# Fitting a helical minibinder to MraZ

This site on MraZ, a transcriptional regulator from Actinomycetota, mixes greasy side chains with acids, bases and amides. A binder has to cover the nonpolar surface without leaving nearby polar groups stranded away from water and short of a partner. Here a 64-residue minibinder meets the site with two helices, and each variant makes one substitution in the best design so far. All structures and outcomes are computational predictions, and none comes from an assay.

Target sequence: MEFFGQFEHTIDDKGRMVLPSAYRSEFVDGAYLAFLGDSAALFTPDGWDRYRRKIELSGKFERQDMQVLLSLVSPATPDSQHRVTVSSQLREILSLQREVTIVGSGSFAAIYDRSVWAARQSETLSRDEQGQTLADKFNELTFL

Starting binder: MTEFERRRLAAQRQFNDQLQGALRRMRETGDGAQAYREIKRLYIAFFRTMVQIQKDEDAALAAQ

Predicted structure:
């Protein structure tokens, strides 16, 4: 179960966002919405359990870090029209506007402010600290 | 409104202004990569501020 692709969506006045059709069957048993720094993340229940354990076992998060992170987690089970509510807390913390990009991120789907995602994508495609682009890195792989 | 709630609100307003400033500069310069490096620092700093406010509130409550 992996999430791929990018989808431009909007959040309505009640904080609801329609899931991309490609993702709808993945959340029939529930969903959790969590904070991931520069985005909100939509997890299946199993995906959230694994991610939470990874964070806890990493040793990188102190008790108060975990307290703040967990306070931002909410159930996000889709309704009959395949809409999930992005909590008012997450919309406020992330300063999410109406326009968002939903980005498949492997084990979860991320929800970015559309402009923040555009900036991140530009940074990903730029030269890294070693002077390489993403294309340079793929060229190094294709003959191995 | 408690002192800690005021601090959270102030931190949120500052973050919102800084984020919008970074996004405006991106629009003006076309440099998304530099904008994202700034935006990432803003998110990290804001999260650290939220955690510090939580620590201060916990300490104040423990002293009561």
């Amino acid at each position: 179960m992996e999430f791929f692709g990018q989808f431009e969506h909007t959040i309505d006045d009640k904080g609801r966002m329609v899931l991309p059709s490609a993702y709808r069957s993945e959340f029939v048993d529930g969903a959790y919405l969590a904070f991931l720094g520069d985005s909100a993340a939509l997890f299946t229940p199993d995906g959230w359990d694994r991610y939470r354990r990874k964070i806890e076992l990493s040793g990188k998060f102190e008790r108060q870090d975990m307290q703040v992170l967990l306070s931002l987690v909410s159930p996000a089970t889709p309704d009959s029209q395949h809409r999930v509510t992005v909590s008012s807390q997450l919309r406020e913390i992330l300063s999410l506007q109406r326009e968002v990009t939903i980005v498949g991120s492997g084990s979860f789907a991320a929800i970015y402010d559309r402009s923040v995602w555009a900036a991140r994508q530009s940074e990903t495609l730029s030269r890294d600290e070693q002077g390489q682009t993403l294309a340079d890195k793929f060229n190094e792989l294709t003959f191995l | 409104m408690t002192e800690f709630e005021r601090r959270r609100l102030a931190a949120q307003r500052q973050f919102n202004d800084q984020l919008q400033g970074a996004l405006r500069r991106m629009r003006e310069t076309g440099d998304g990569a530099q904008a994202y490096r700034e935006i990432k620092r803003l998110y990290i700093a804001f999260f650290r501020t939220m955690v510090q406010i939580q620590k201060d509130e916990d300490a104040a409550l423990a002293a009561q």

## Around the target's Gln67 and Ile93

What happens when D58N turns an acid in the binder's helix 2 into an amide?

Prediction: The variant ranks better. Binder Asp58 forms a salt bridge with target Arg63, whereas Asn58 hydrogen bonds to target Gln67. A neutral amide may suit this spot because it can both donate and accept hydrogen bonds and costs less than a charge to draw out of water. D58N is carried forward.

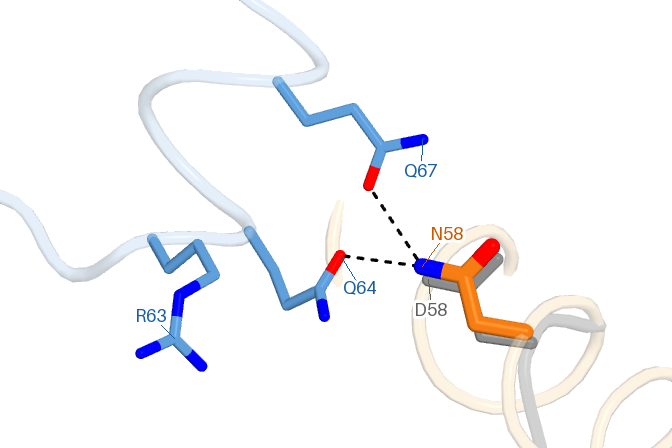
D58N beside target Arg63, Gln64 and Gln67, with the old side chain in gray, the new one in orange and the target's residues in blue. The close-ups each come from a single predicted structure, whose polar contacts are dashed; the discussion ignores those that don't recur across predictions.

How does F15Y, which adds a hydroxyl to a ring in helix 1, affect the design?

Prediction: The modelled interaction gets stronger. Binder Phe15 only grazes target Ile93, Leu94 and Ser95, but Tyr15 rests against Ile93. Elsewhere, binder Asn16 gains a hydrogen bond to the target's Glu92 backbone, Gln20 gains one to target Ser95, and Leu23 reaches target Val116. Binder Gln12 loses its hydrogen bonds to the target backbone, and Tyr43 stops packing against target Leu94. The benefit may come from this broader resettling as much as from the ring. F15Y is kept alongside D58N.

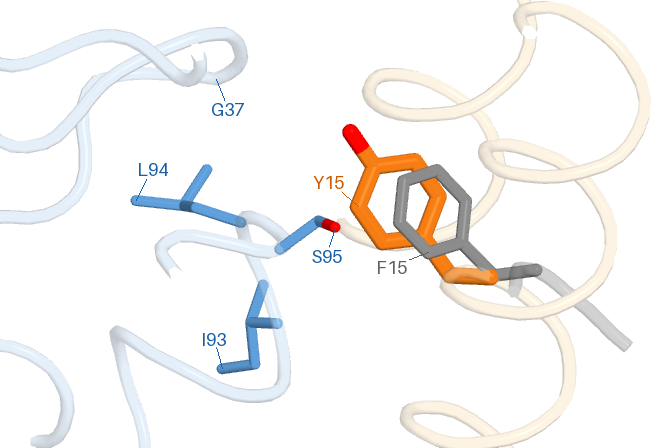
F15Y with target Gly37, Ile93, Leu94 and Ser95.

What does F46L do to the nonpolar face of helix 2?

Prediction: This variant ranks worse. Binder Phe46 lies against both Phe35 and Ile93 of the target, while Leu46 keeps only Ile93. Leucine is still hydrophobic, but it probably lacks the reach and flat surface to meet the target's ring. Phe46 stays.

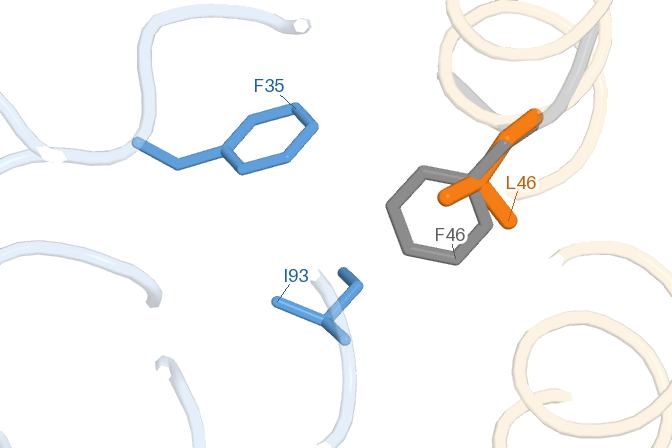
F46L with target Phe35 and Ile93.

## Along the edges of the interface

How does the design respond to Q20T, a shorter polar residue in helix 1?

Prediction: The modelled interaction weakens. Binder Gln20 hydrogen bonds to Ser95 in a target loop, which Thr20 hardly reaches. Threonine's hydroxyl likely sits too close to its own backbone to span the gap, so Gln20 is retained.

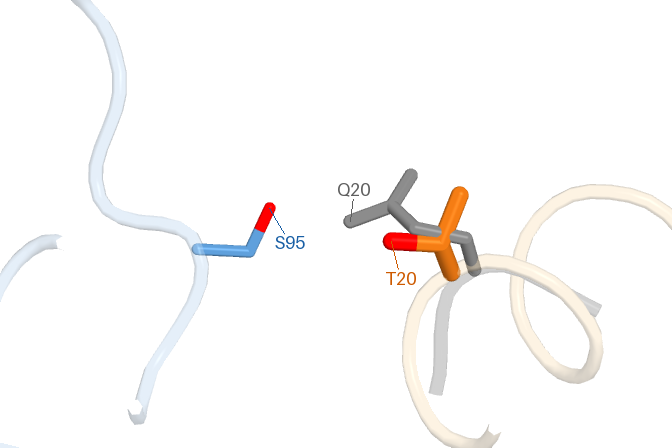
Q20T with target Ser95.

What follows from M26L, an exchange of nonpolar residues in helix 1?

Prediction: The design ranks worse and Met26 remains. The binder's methionine settles against Ser115 and Ala119 on a target helix, whereas leucine merely brushes them. These small target residues seem easier to reach with a long, flexible chain than with a shorter, branched one.

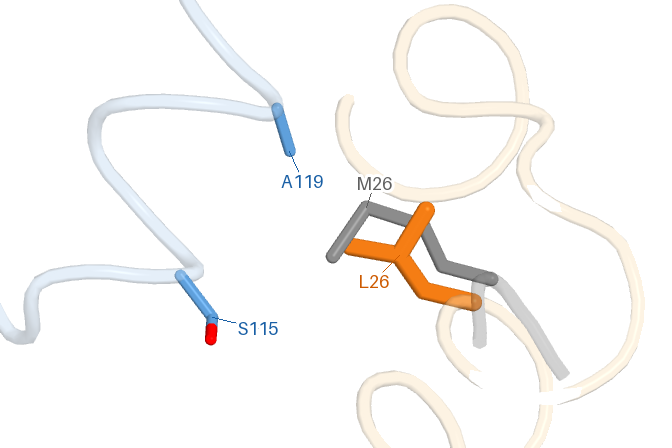
M26L with target Ser115 and Ala119.

What is the effect of A33M, which lengthens a side chain early in helix 2?

Prediction: The variant ranks far worse, so Ala33 stays. Binder Ala33 sits against target Glu123, and Met33 keeps that contact while extending to target Ser126. The added contact does not account for the drop, though a long nonpolar chain may be awkward on this polar surface.

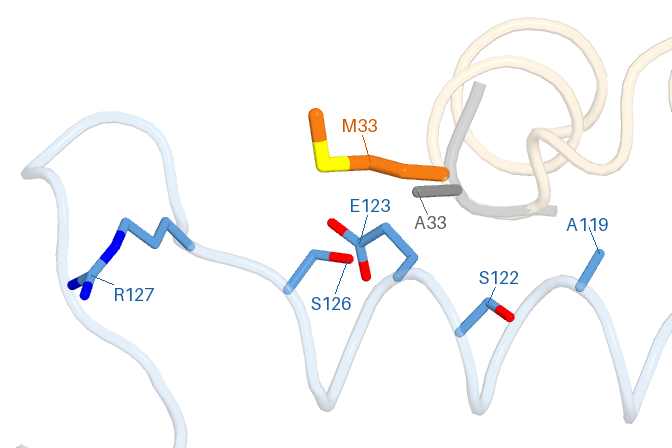
A33M with target Ala119, Ser122, Glu123, Ser126 and Arg127.

How does N58R, a positive charge late in helix 2, compare with the amide?

Prediction: The modelled interaction becomes much weaker. Binder Asn58's hydrogen bond to target Gln67 disappears, and Arg58 only skims Gln64 and Gln67. Binder Gln54 switches from packing against Gln67 to hydrogen bonding with it, while binder Met50 and Val51 lose touch with target Val68 and Gln64, respectively. Arginine may be too long here, and nearby target Arg63 could repel it. Asn58 is kept, having outranked both charged residues.

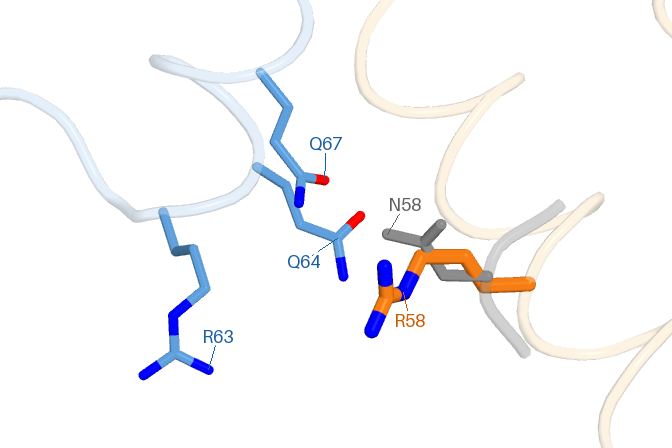
N58R with target Arg63, Gln64 and Gln67.

What about A33R, which places arginine near the target's Glu123?

Prediction: It ranks worse than the best design so far, which keeps its alanine. Binder Arg33 preserves the contact with Glu123 and adds packing and a hydrogen bond to target Ser126, but forms no salt bridge. Both long residues tried here touch more of the target yet rank lower, suggesting that a small side chain fits best. Arginine's polarity may be why it costs less than methionine.

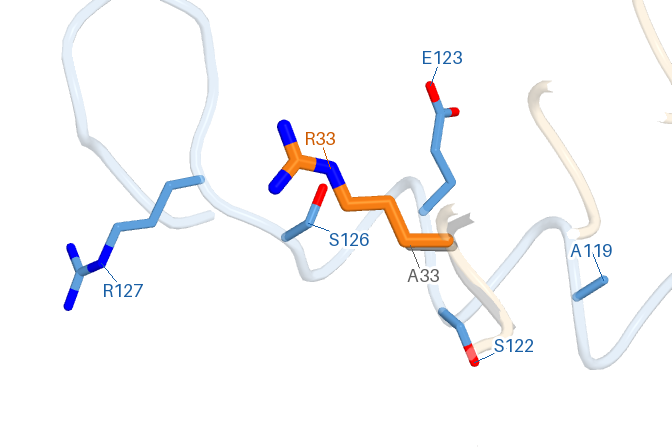
A33R with target Ala119, Ser122, Glu123, Ser126 and Arg127.

## The middle of helix 1 and the start of helix 2

What does L19Y change by bringing an aromatic ring into the middle of helix 1?

Prediction: The design ranks far worse, and Leu19 is retained. The binder's leucine lightly touches target Ile93, Leu94, Ser95 and Val116. Tyr19 presses against the last three and hydrogen bonds to the Leu94 backbone. However, binder Asn16 loses its bond to the target's Glu92 backbone, and binder Leu23 comes away from target Ser115 and Val116. The ring appears to make its contacts at its neighbours' expense.

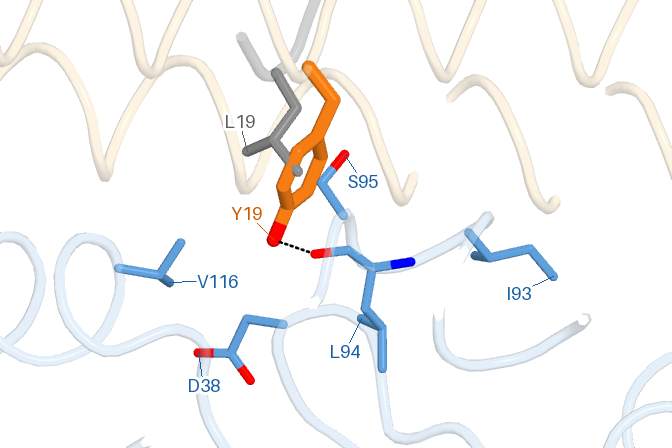
L19Y with target Asp38, Ile93, Leu94, Ser95 and Val116.

How does A35Q play out in helix 2?

Prediction: The modelled interaction gets weaker, so the substitution is dropped. Binder Ala35 has a faint contact with target Ala119, and Gln35 has no lasting contact with the target. Binder Ala33 and Arg37 gain packing against target Ser122 and Glu123, respectively. These changes offer no clear explanation for the decline.

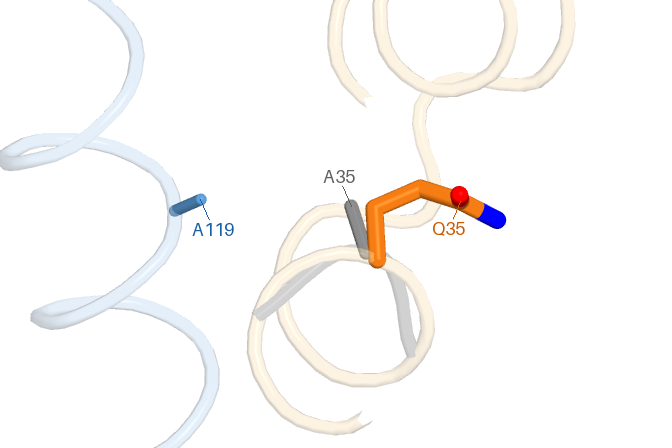
A35Q with target Ala119.

What happens when K40G removes a side chain from helix 2?

Prediction: The ranking falls steeply. Binder Lys40 forms a salt bridge with target Glu123, while Gly40 makes no consistent contact. Binder Arg37 takes over, packing against Glu123 and pairing with its charge, but this does not rescue the variant. Glycine tends to destabilize helices, so the cost may lie in the backbone as well as the missing lysine. Lys40 stays.

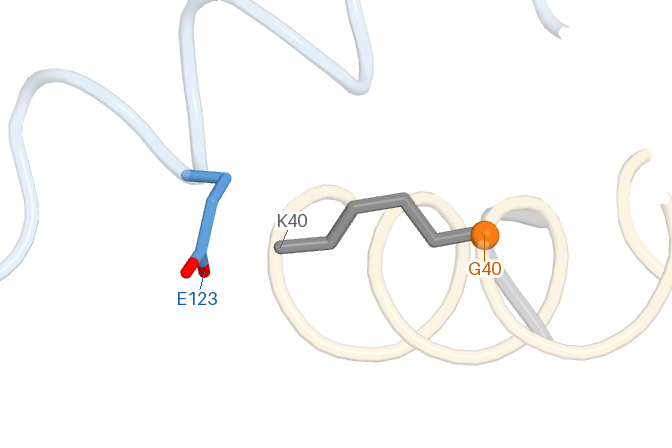
K40G with target Glu123.

## Facing the target helix from Ser115 to Glu123

What comes of L23V, a smaller branched residue in helix 1?

Prediction: The ranking is about the same, and the best design so far keeps Leu23. The binder's leucine covers target Ser115 and Val116, while valine reaches only Ser115. Binder Ile39 picks up Val116 and binder Arg27 hydrogen bonds to Ser115, though binder Gln20 loses its bond to target Ser95. These gains and losses plausibly cancel.

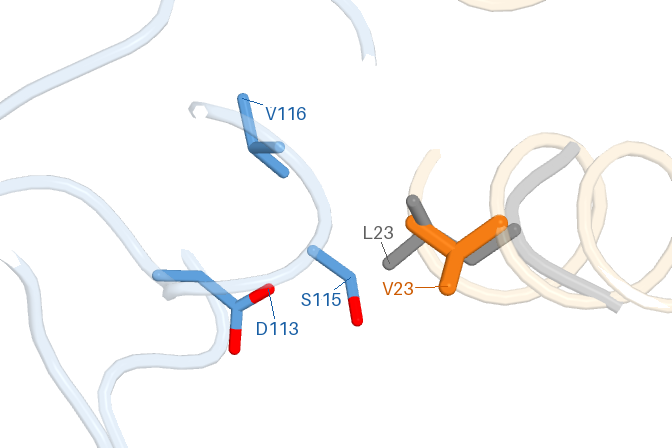
L23V with target Asp113, Ser115 and Val116.

How does the design fare with Y36R, which trades a ring in helix 2 for a positive charge?

Prediction: It ranks far worse. Binder Tyr36 hydrogen bonds to target Asp38 and packs against Asp38, Ala119, Arg120 and Glu123. With Arg36, the binder cannot be placed on the target reliably, so its new contacts are unknown. Despite the nearby acids, a flexible cation probably cannot replace a rigid ring that links a target loop and helix. Tyr36 is kept.

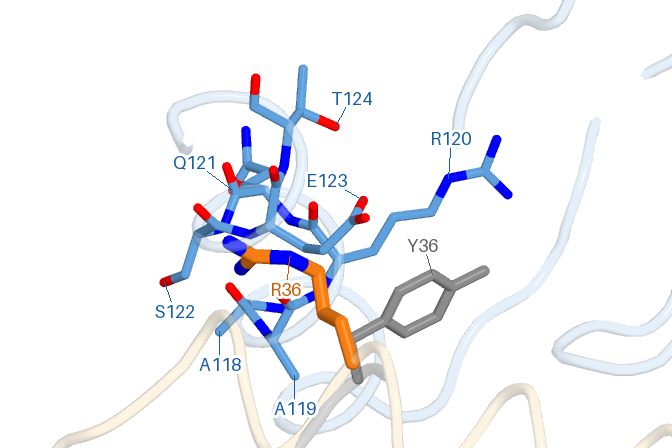
Y36R laid onto the earlier design's pose, with target residues Ala118 through Thr124.

What does L23F do, with an aromatic ring at this helix 1 position?

Prediction: The modelled interaction is much weaker, and Leu23 remains. Binder Leu23 fits against target Ser115 and Val116, but the Phe23 variant has no dependable binding arrangement to inspect. Since valine is tolerated, the likely problem is that the ring needs more room than this spot offers.

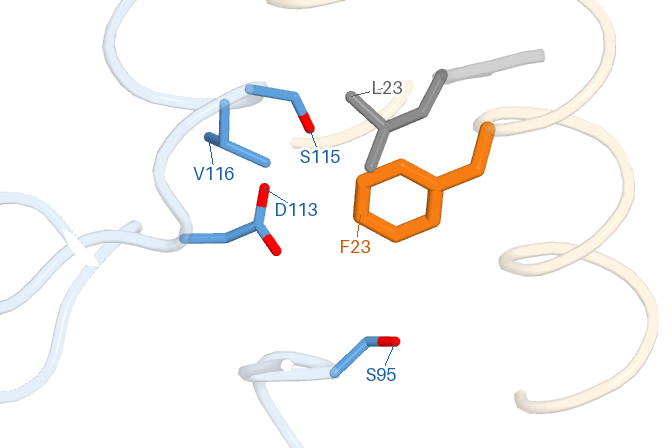
L23F with target Ser95, Asp113, Ser115 and Val116.

What is the result of A35S, which adds just a hydroxyl in helix 2?

Prediction: The variant ranks worse and is set aside. Binder Ser35 loses alanine's light touch on target Ala119, and distant binder Val51 stops packing against target Asp65. Serine and glutamine are both more polar and less helix-favoring than alanine, which might explain why each ranks lower here.

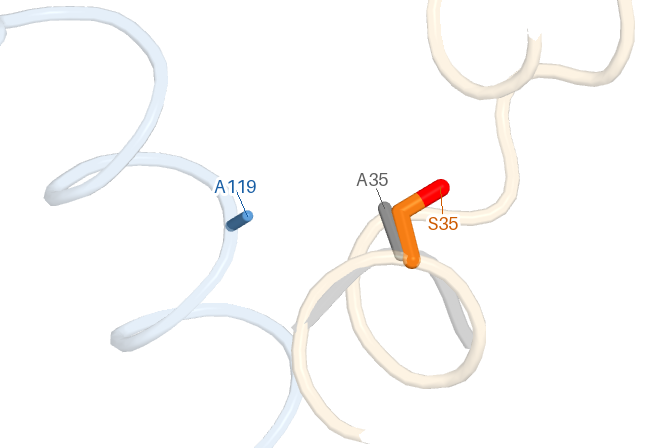
A35S with target Ala119.

What happens when L19A trims the leucine in the middle of helix 1?

Prediction: The design ranks far worse, so Leu19 stays. Binder Leu19 makes only glancing contact with target Ile93, Leu94, Ser95 and Val116, yet with Ala19 the binder's placement becomes uncertain. Leucine may fill space that supports the helices and their fit to the target. Taken with the tyrosine variant, this suggests a narrow range of suitable sizes.

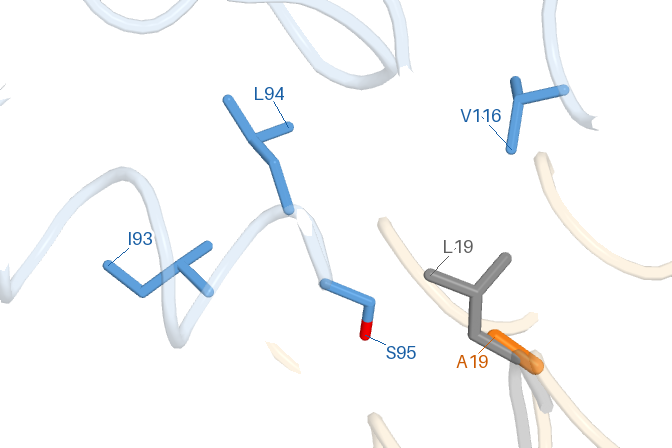
L19A with target Ile93, Leu94, Ser95 and Val116.

How does G32L, which adds a side chain at the start of helix 2, turn out?

Prediction: The modelled interaction weakens greatly, and Gly32 is retained. The binder's glycine just grazes target Ala119 and Ser122, while Leu32 packs against both and Ala118. Binder Arg37 gains contact with target Glu123, but binder Val51 loses target Asp65. The added bulk may shift helix 2 or strain a backbone shape that suits glycine.

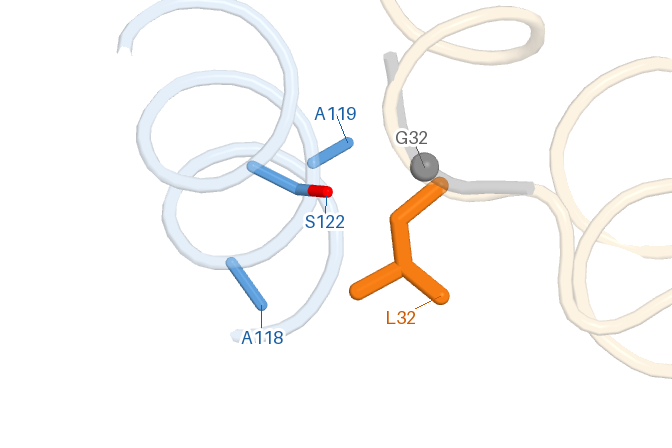
G32L with target Ala118, Ala119 and Ser122.

## What MraZ asks of a binder

The best design overall carries D58N and F15Y. It ranks better than the starting binder, and its interface is predicted with confidence.

Final binder: MTEFERRRLAAQRQYNDQLQGALRRMRETGDGAQAYREIKRLYIAFFRTMVQIQKDENAALAAQ

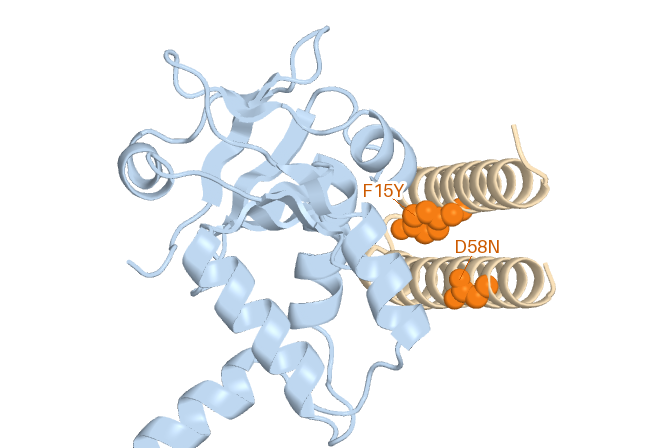
The whole final complex, with the target in pale blue, the binder in pale orange and the side chains that differ from the start as orange spheres.

The predictions favor aromatic binder residues at three places: Tyr15 against target Ile93, Phe46 across target Phe35 and Ile93, and Tyr36 between target Asp38 and the helix bearing Arg120. Binder Phe47, Met50 and Val51 cover the patch around target Val68, although these positions are not varied here.

Among polar binder residues, the predictions prefer Gln20 reaching target Ser95, Lys40 pairing with target Glu123, and neutral Asn58 bonding to target Gln67. Nonpolar positions call for the right size and shape: leucine at binder position 19, leucine or valine at 23, and methionine at 26. Where the start of helix 2 approaches the target, the binder's small Gly32, Ala33 and Ala35 are favored.

The computed rankings argue against rings at binder positions 19 and 23, alanine at 19, bulk at 32 and 33, polar residues at 35, glycine at 40, and arginine at 36 or 58. They also caution against chasing extra contacts, since several substitutions here touch more of MraZ and still weaken the modelled interaction.